Designing a minibinder against the molybdopterin synthase sulfur carrier subunit

A phenylalanine stands out among the prolines, alanine and glycines that end the molybdopterin synthase sulfur carrier subunit from Actinomycetes. This tail, the neighbouring strands and a few charged side chains form the site for a 70-residue minibinder. All structures and binding effects here are predicted from computer-built interfaces, and none is measured.

Target sequence: MAEVTVRYWAGAREAAGVDEERLAADTVVEVLQALAARGGRLAEVLGRSSVLVDGRVVRDDATDLRLADGQTVEVLPPFAGG

Starting binder: PLSPDALETLQVMVRVARQWLEEQKAKGINPSRAAFIRKSKDTFREVHPDSEPPPEFERALNEVYDEVMQ

Backbone model:
Amino acid sequence: MAEVTVRYWAGAREAAGVDEERLAADTVVEVLQALAARGGRLAEVLGRSSVLVDGRVVRDDATDLRLADGQTVEVLPPFAGG
Amino acid sequence: PLSPDALETLQVMVRVARQWLEEQKAKGINPSRAAFIRKSKDTFREVHPDSEPPPEFERALNEVYDEVMQ
């Protein structure tokens, strides 16, 4: 398993209650499942959010992407500016 | 006007665009300004499928292009 940093932006940061946290996981989907299992607002926001790994968009069909130590997974909620 | 959350999200998308452009330049690939803006807007729409990029995004992209390619 890789040690990654999960970073939250905008409404995802509010829902998570922190700017970032470390997590051990093998894949992006494992990160998402672990966060969703916490429930509450984080799970709701996560379900509408996009995910980036080291600044690159992870498509919905590529969440089996393997993670490496030191990578950053970013949670970016929908753009609400209109 | 954009909310603080929208501005924060926009900043992330500008950073994603800059990273892509810097990677292209490092490979010796010099996309045109129009190609860069089109690619960046397409990425924005993939990340935010219910939204169009706001005018602030294109303005920021033009600044990024000038900084990276100039």

The starting binder lays its first helix across the target's Trp9 and Leu76, while its second helix and the following loop help surround the target's Phe79. Each variant carries edits to the binder and is compared with the template, the best design up to that point.

The first variant combines glutamate 8 to valine, arginine 15 to lysine and phenylalanine 44 to leucine. One would expect it to bind far more weakly than the template. In the template, Glu8 rests on the target's Trp9, hydrogen-bonds to its Ala10 backbone and pairs with its Arg13. Binder Arg15 pairs with target Glu74, and binder Phe44 meets target Phe79. The variant cannot be placed reliably, and the loss cannot be assigned to one edit.

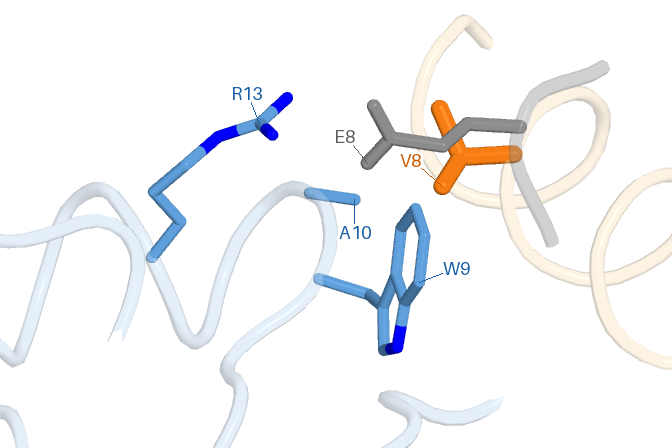
Glutamate 8 to valine, with the old side chain in gray, the new one in orange and the target's Trp9, Ala10 and Arg13 in blue. The close-ups each come from a single predicted structure, whose polar contacts are dashed; a bond that most other predictions lack is treated as absent in the text.

Benchmarked against the template, the variant with leucine 2 to glutamine, leucine 10 to arginine and arginine 15 to glutamine ranks lower for predicted binding. Both leucines only graze the target's Phe79, and their replacements find no lasting contact. Gln15 gives up the salt bridge to target Glu74 and lies against target Trp9. The binder shifts, bringing Val16 onto target Trp9 and Glu46 onto target Val57, while its Asp5, Ala6 and Glu8 lose their packing.

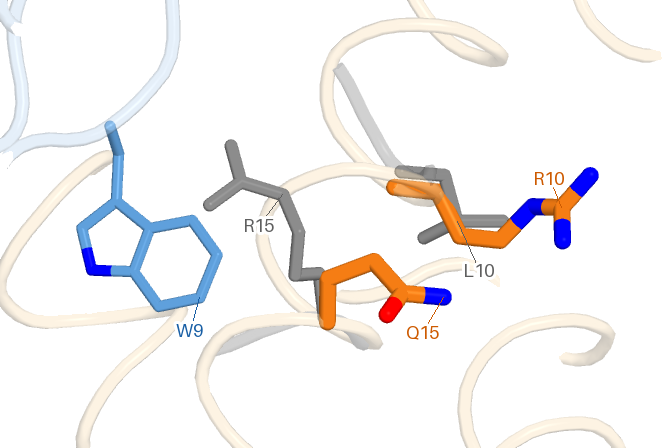
Arginine 15 to glutamine and leucine 10 to arginine with the target's Trp9, the old binder overlaid on the new pose.

For proline 54 to tyrosine, the prediction is that binding is down. Either side chain touches the target's Phe79, but the binder's His48 and Ser51 lose their hydrogen bonds to that residue's backbone, and His48 leaves target Leu76. Proline's rigidity may help hold this loop in shape.

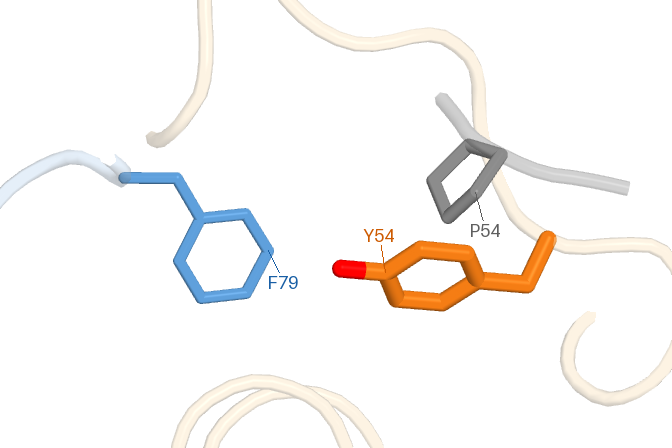
Proline 54 to tyrosine beside the target's Phe79.

With leucine 2 to serine, glutamate 8 to tyrosine and glutamate 23 to tryptophan, one would expect much weaker binding than the template's. The edits remove the acids that pair with the target's Arg13 and Arg56, along with a light touch on its Phe79. Lost charge pairing is a plausible cause, though there is no dependable structure to check it against.

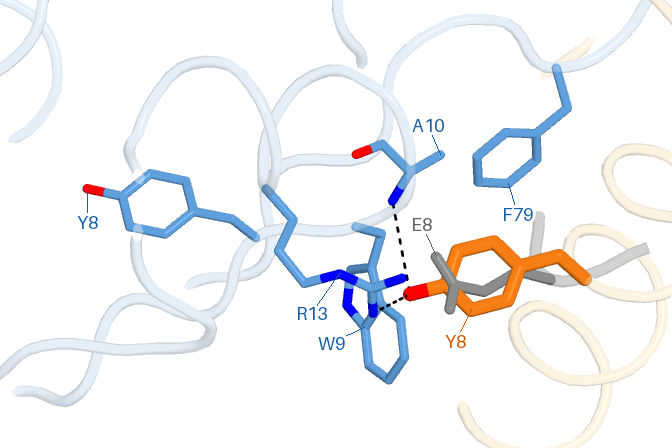
Glutamate 8 to tyrosine among the target's Tyr8, Trp9, Ala10, Arg13 and Phe79.

Set against the template, arginine 15 to lysine alone ranks lower for computed binding. Lysine keeps the salt bridge to the target's Glu74, but the binder's Gln19, a helical turn away, loses its hydrogen bond to the backbone of target Asp54. New packing between binder Glu46 and target Val57 does not compensate. Arginine's reach or flat head seems to matter beyond its charge.

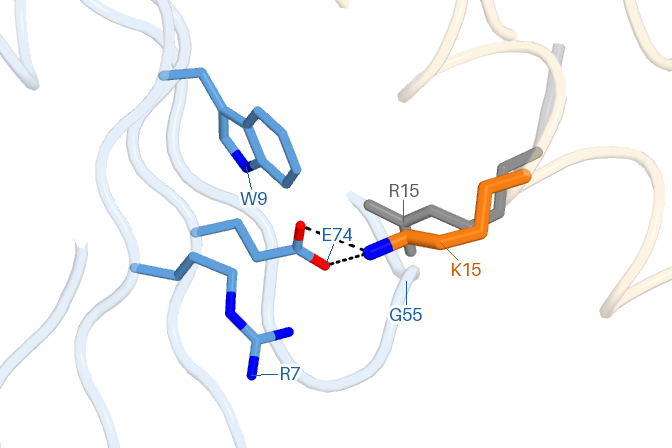
Arginine 15 to lysine near the target's Arg7, Trp9, Gly55 and Glu74.

The call for arginine 15 to leucine is that predicted binding is down. Leucine suits a helix but cannot form a salt bridge with the target's Glu74. That probably contributes, although the variant's position on the target is uncertain.

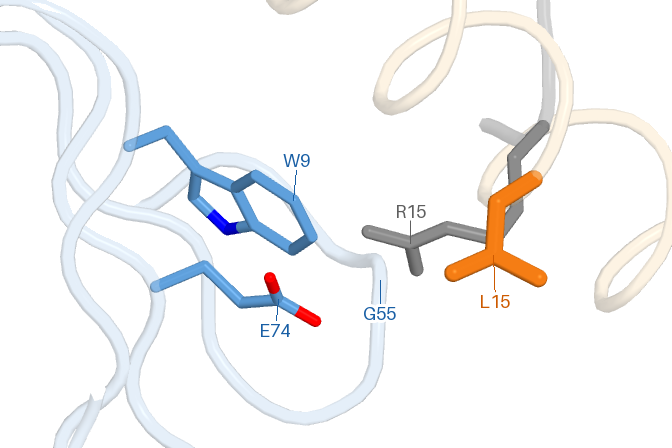
Arginine 15 to leucine with the target's Trp9, Gly55 and Glu74.

A variant carrying leucine 2 to serine, phenylalanine 44 to tyrosine and serine 51 to phenylalanine would be expected to bind far more weakly than the template. All the original residues border the target's Phe79, and Ser51 also hydrogen-bonds to its backbone. Added bulk may crowd the ring, but no trustworthy complex emerges and the edits cannot be judged separately.

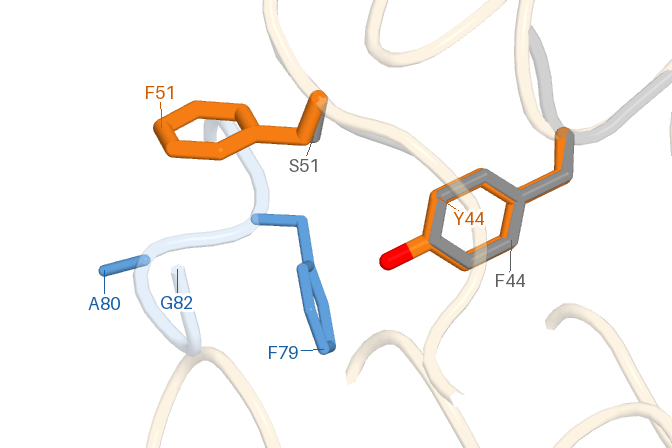
Serine 51 to phenylalanine and phenylalanine 44 to tyrosine, overlaid on the template's pose by the target's Phe79, Ala80 and Gly82.

Compared with the template, serine 51 to isoleucine ranks lower for modelled binding. Isoleucine still leans on the target's Phe79 but has no hydroxyl, and the hydrogen bond to that backbone disappears. The binder's His48 also trades target Leu76 for Pro78, suggesting that a branched side chain here displaces the loop.

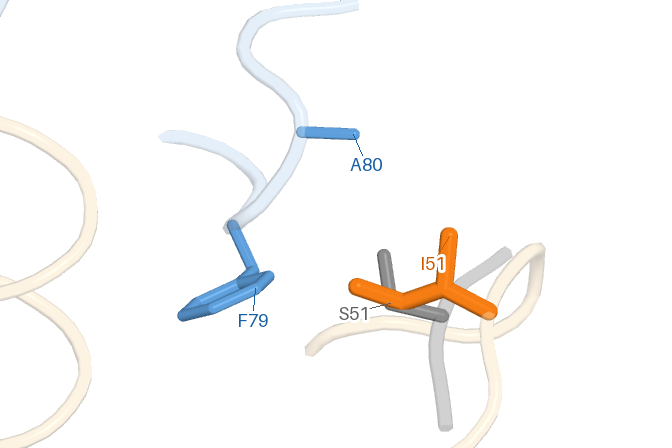
Serine 51 to isoleucine next to the target's Phe79 and Ala80.

For threonine 9 to lysine, glutamine 19 to tryptophan and proline 54 to phenylalanine together, predicted binding is sharply down. In the template, Thr9 sits against target Leu76 and Phe79, Gln19 bonds to the backbone of target Asp54, and Pro54 flanks target Phe79. The variant has no reliable placement. A buried charge, a lost hydrogen bond or an altered loop could each be responsible.

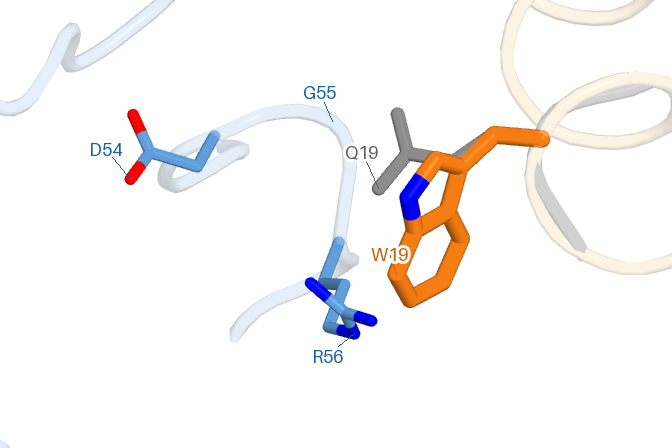
Glutamine 19 to tryptophan, overlaid on the template's pose near the target's Asp54, Gly55 and Arg56.

One would expect the valine 16 to tryptophan variant to bind much more weakly than the template. Valine only brushes the target's Leu52 and Gly55, and with tryptophan the binder finds no convincing fit. A light contact need not mean spare room, and the indole is probably too large for this gap.

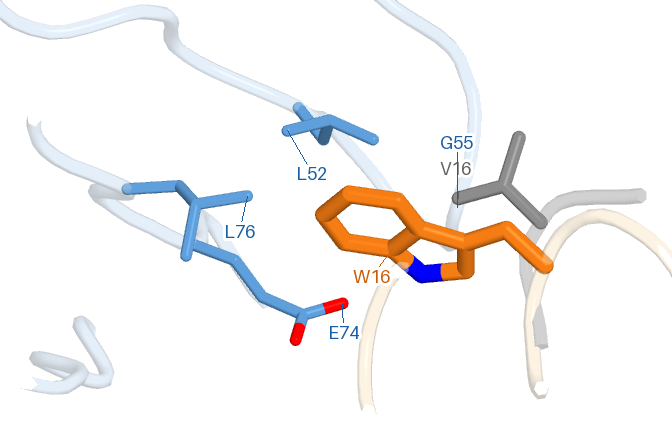
Valine 16 to tryptophan with the target's Leu52, Gly55, Glu74 and Leu76.

Benchmarked against the template, arginine 15 to proline ranks far lower for predicted binding. The charge that pairs with the target's Glu74 is gone and the bound arrangement is unresolved. Proline also lacks a backbone amide hydrogen, so it may distort the helix that carries much of the interface.

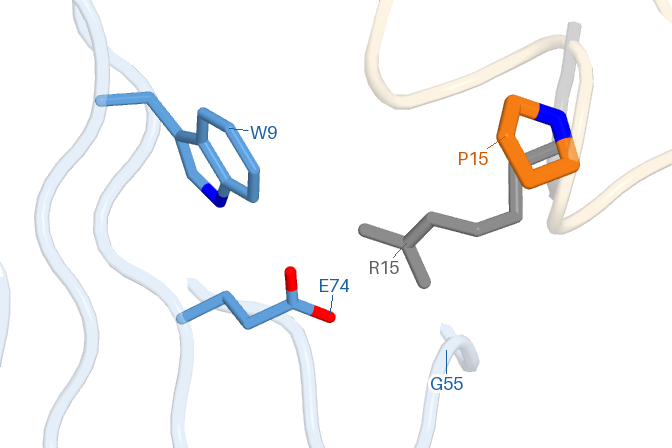
Arginine 15 to proline, overlaid on the template's pose beside the target's Trp9, Gly55 and Glu74.

The computed call for arginine 15 to phenylalanine is that binding is steeply down. The ring cannot pair with the target's Glu74, and no credible pose shows it finding another partner. A rigid, bulky hydrophobe appears poorly suited to a position facing an acid.

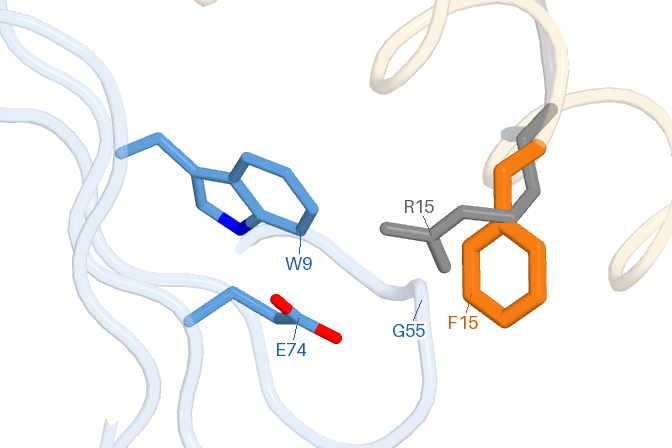
Arginine 15 to phenylalanine near the target's Trp9, Gly55 and Glu74.

With alanine 6 to valine, glutamine 19 to glutamate and glutamate 46 to aspartate, one would expect weaker binding than the template's. Val6 still meets target Phe79 and Asp46 keeps the salt bridge to target Arg59, but Glu19 loses the hydrogen bond to the backbone of target Asp54. Unlike glutamine, glutamate cannot donate to a carbonyl. This is the visible loss, though the other edits may share the blame.

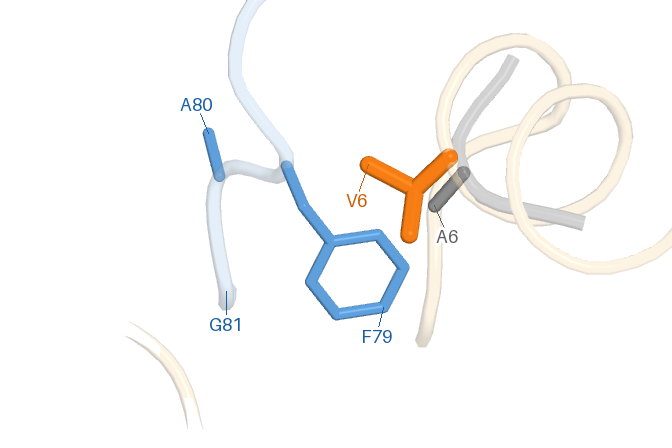
Alanine 6 to valine by the target's Phe79, Ala80 and Gly81.

Relative to the template, valine 12 to leucine ranks lower for modelled binding. Both side chains nestle against the target's Trp9 and Leu76, but in the variant the binder's Arg15 comes close to target Arg7. The longer side chain may nudge these like charges together.

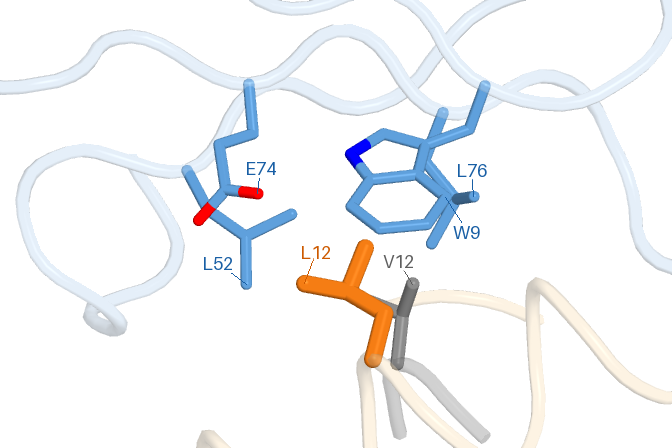
Valine 12 to leucine among the target's Trp9, Leu52, Glu74 and Leu76.

For glutamate 23 to aspartate, predicted binding is about flat. The shorter acid still forms the salt bridge with the target's Arg56, so side-chain length seems to matter little here. The edit is not kept, and the starting design remains the template.

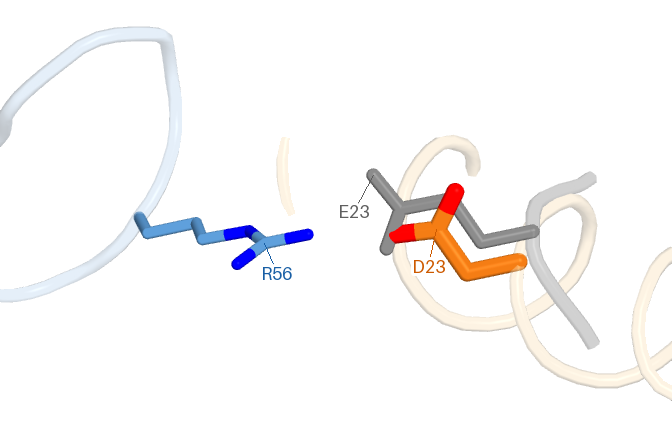
Glutamate 23 to aspartate opposite the target's Arg56.

One would expect the glutamate 8 to tryptophan variant to bind far more weakly than the template. Tryptophan cannot pair with the target's Arg13 or accept a hydrogen bond from its Ala10 backbone, and no reliable pose shows it stacking on target Trp9. Since the variants with valine or tyrosine here also fare badly, losing the acid is a likely common cause.

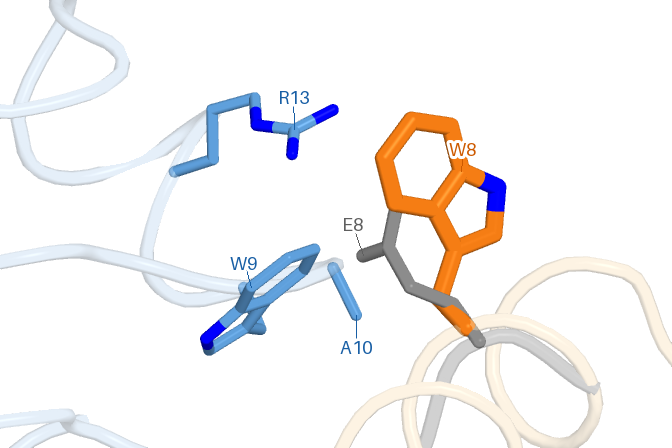
Glutamate 8 to tryptophan with the target's Trp9, Ala10 and Arg13.

Benchmarked against the template, histidine 48 to phenylalanine ranks far higher for predicted binding. This loop histidine touches the target's Leu76 and Phe79 and hydrogen-bonds to the Phe79 backbone. Phenylalanine gives up that bond but spans target Leu76, Pro78 and Phe79, while binder Glu46 and Val47 settle onto target Val57 and Leu76, respectively. The binder's Thr9 loses its packing on Phe79, and its Ser51 loses the hydrogen bond there. Fuller nonpolar coverage of this hydrophobic patch apparently outweighs those losses. This variant becomes the template.

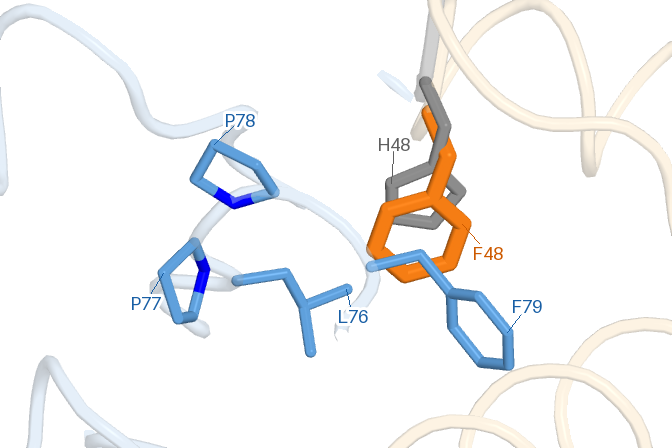
Histidine 48 to phenylalanine by the target's Leu76, Pro77, Pro78 and Phe79.

For proline 1 to asparagine, alanine 6 to glycine and leucine 7 to glutamine, the call is that predicted binding is up. Where Ala6 rests on target Phe79, Gly6 makes a backbone-to-backbone hydrogen bond with target Ala80, and binder Ser3 also bonds to that backbone. Asn1 gains only a faint touch on target Gly82, and position 7 has no lasting contact either way. Removing the methyl may let the tail come closer, but no variant isolates that edit. All three pass into the template.

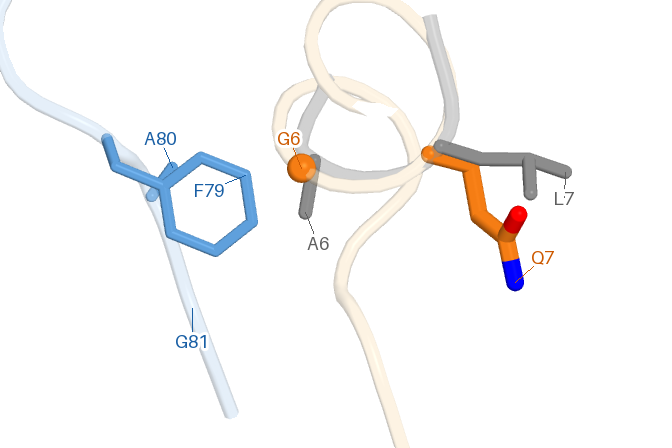
Alanine 6 to glycine and leucine 7 to glutamine near the target's Phe79, Ala80 and Gly81.

One would expect the threonine 9 to glutamine variant to bind more tightly than the template. Threonine, in the first helix, rests only on the target's Leu76. Glutamine instead lies against target Ala10 and Phe79 and hydrogen-bonds to the backbone of target Pro77, Pro78 and Ala80. Its longer reach and an amide that both donates and accepts probably suit the tail's exposed backbone. The edit is kept.

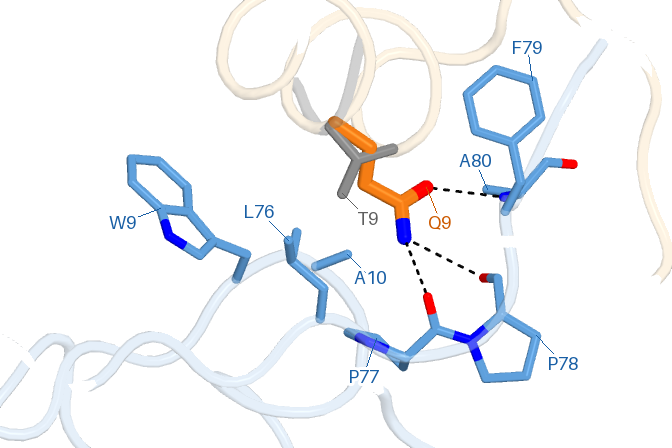
Threonine 9 to glutamine among the target's Trp9, Ala10, Leu76, Pro77, Pro78, Phe79 and Ala80.

The best design overall carries proline 1 to asparagine, alanine 6 to glycine, leucine 7 to glutamine, threonine 9 to glutamine and histidine 48 to phenylalanine. It ranks far above the start for predicted binding, and its interface is modelled with confidence.

Final binder: NLSPDGQEQLQVMVRVARQWLEEQKAKGINPSRAAFIRKSKDTFREVFPDSEPPPEFERALNEVYDEVMQ

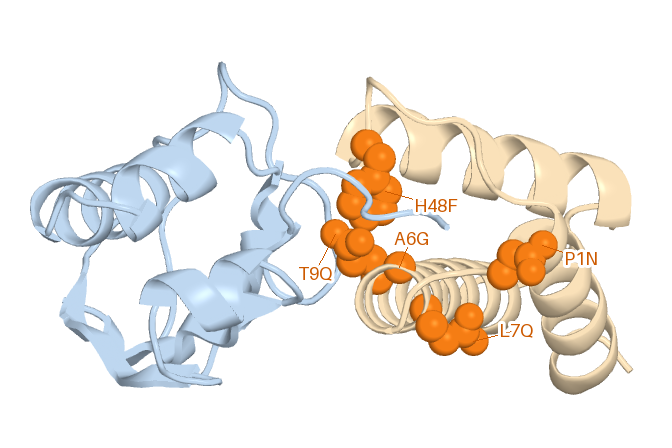
The final complex, with the target in pale blue, the binder in pale orange and the side chains that differ from the start as orange spheres.

The predictions favor a binder that covers the target's Leu76, Pro78 and Phe79 with nonpolar side chains while hydrogen-bonding to the tail's backbone. On the binder, that means phenylalanine at 48 and glutamine at 9, supported by Phe44, Val47, a small Ser51 and Pro54, and possibly helped by glycine at 6. Along the first helix they favor compact valines at 12 and 16, glutamate at 8 for target Arg13, arginine at 15 for target Glu74, glutamine at 19 for the backbone of target Asp54, and either acid at 23 for target Arg56. They argue against extra bulk at binder positions 12, 16, 51 and 54, against losing the acid at 8, and against replacing Arg15, even with lysine.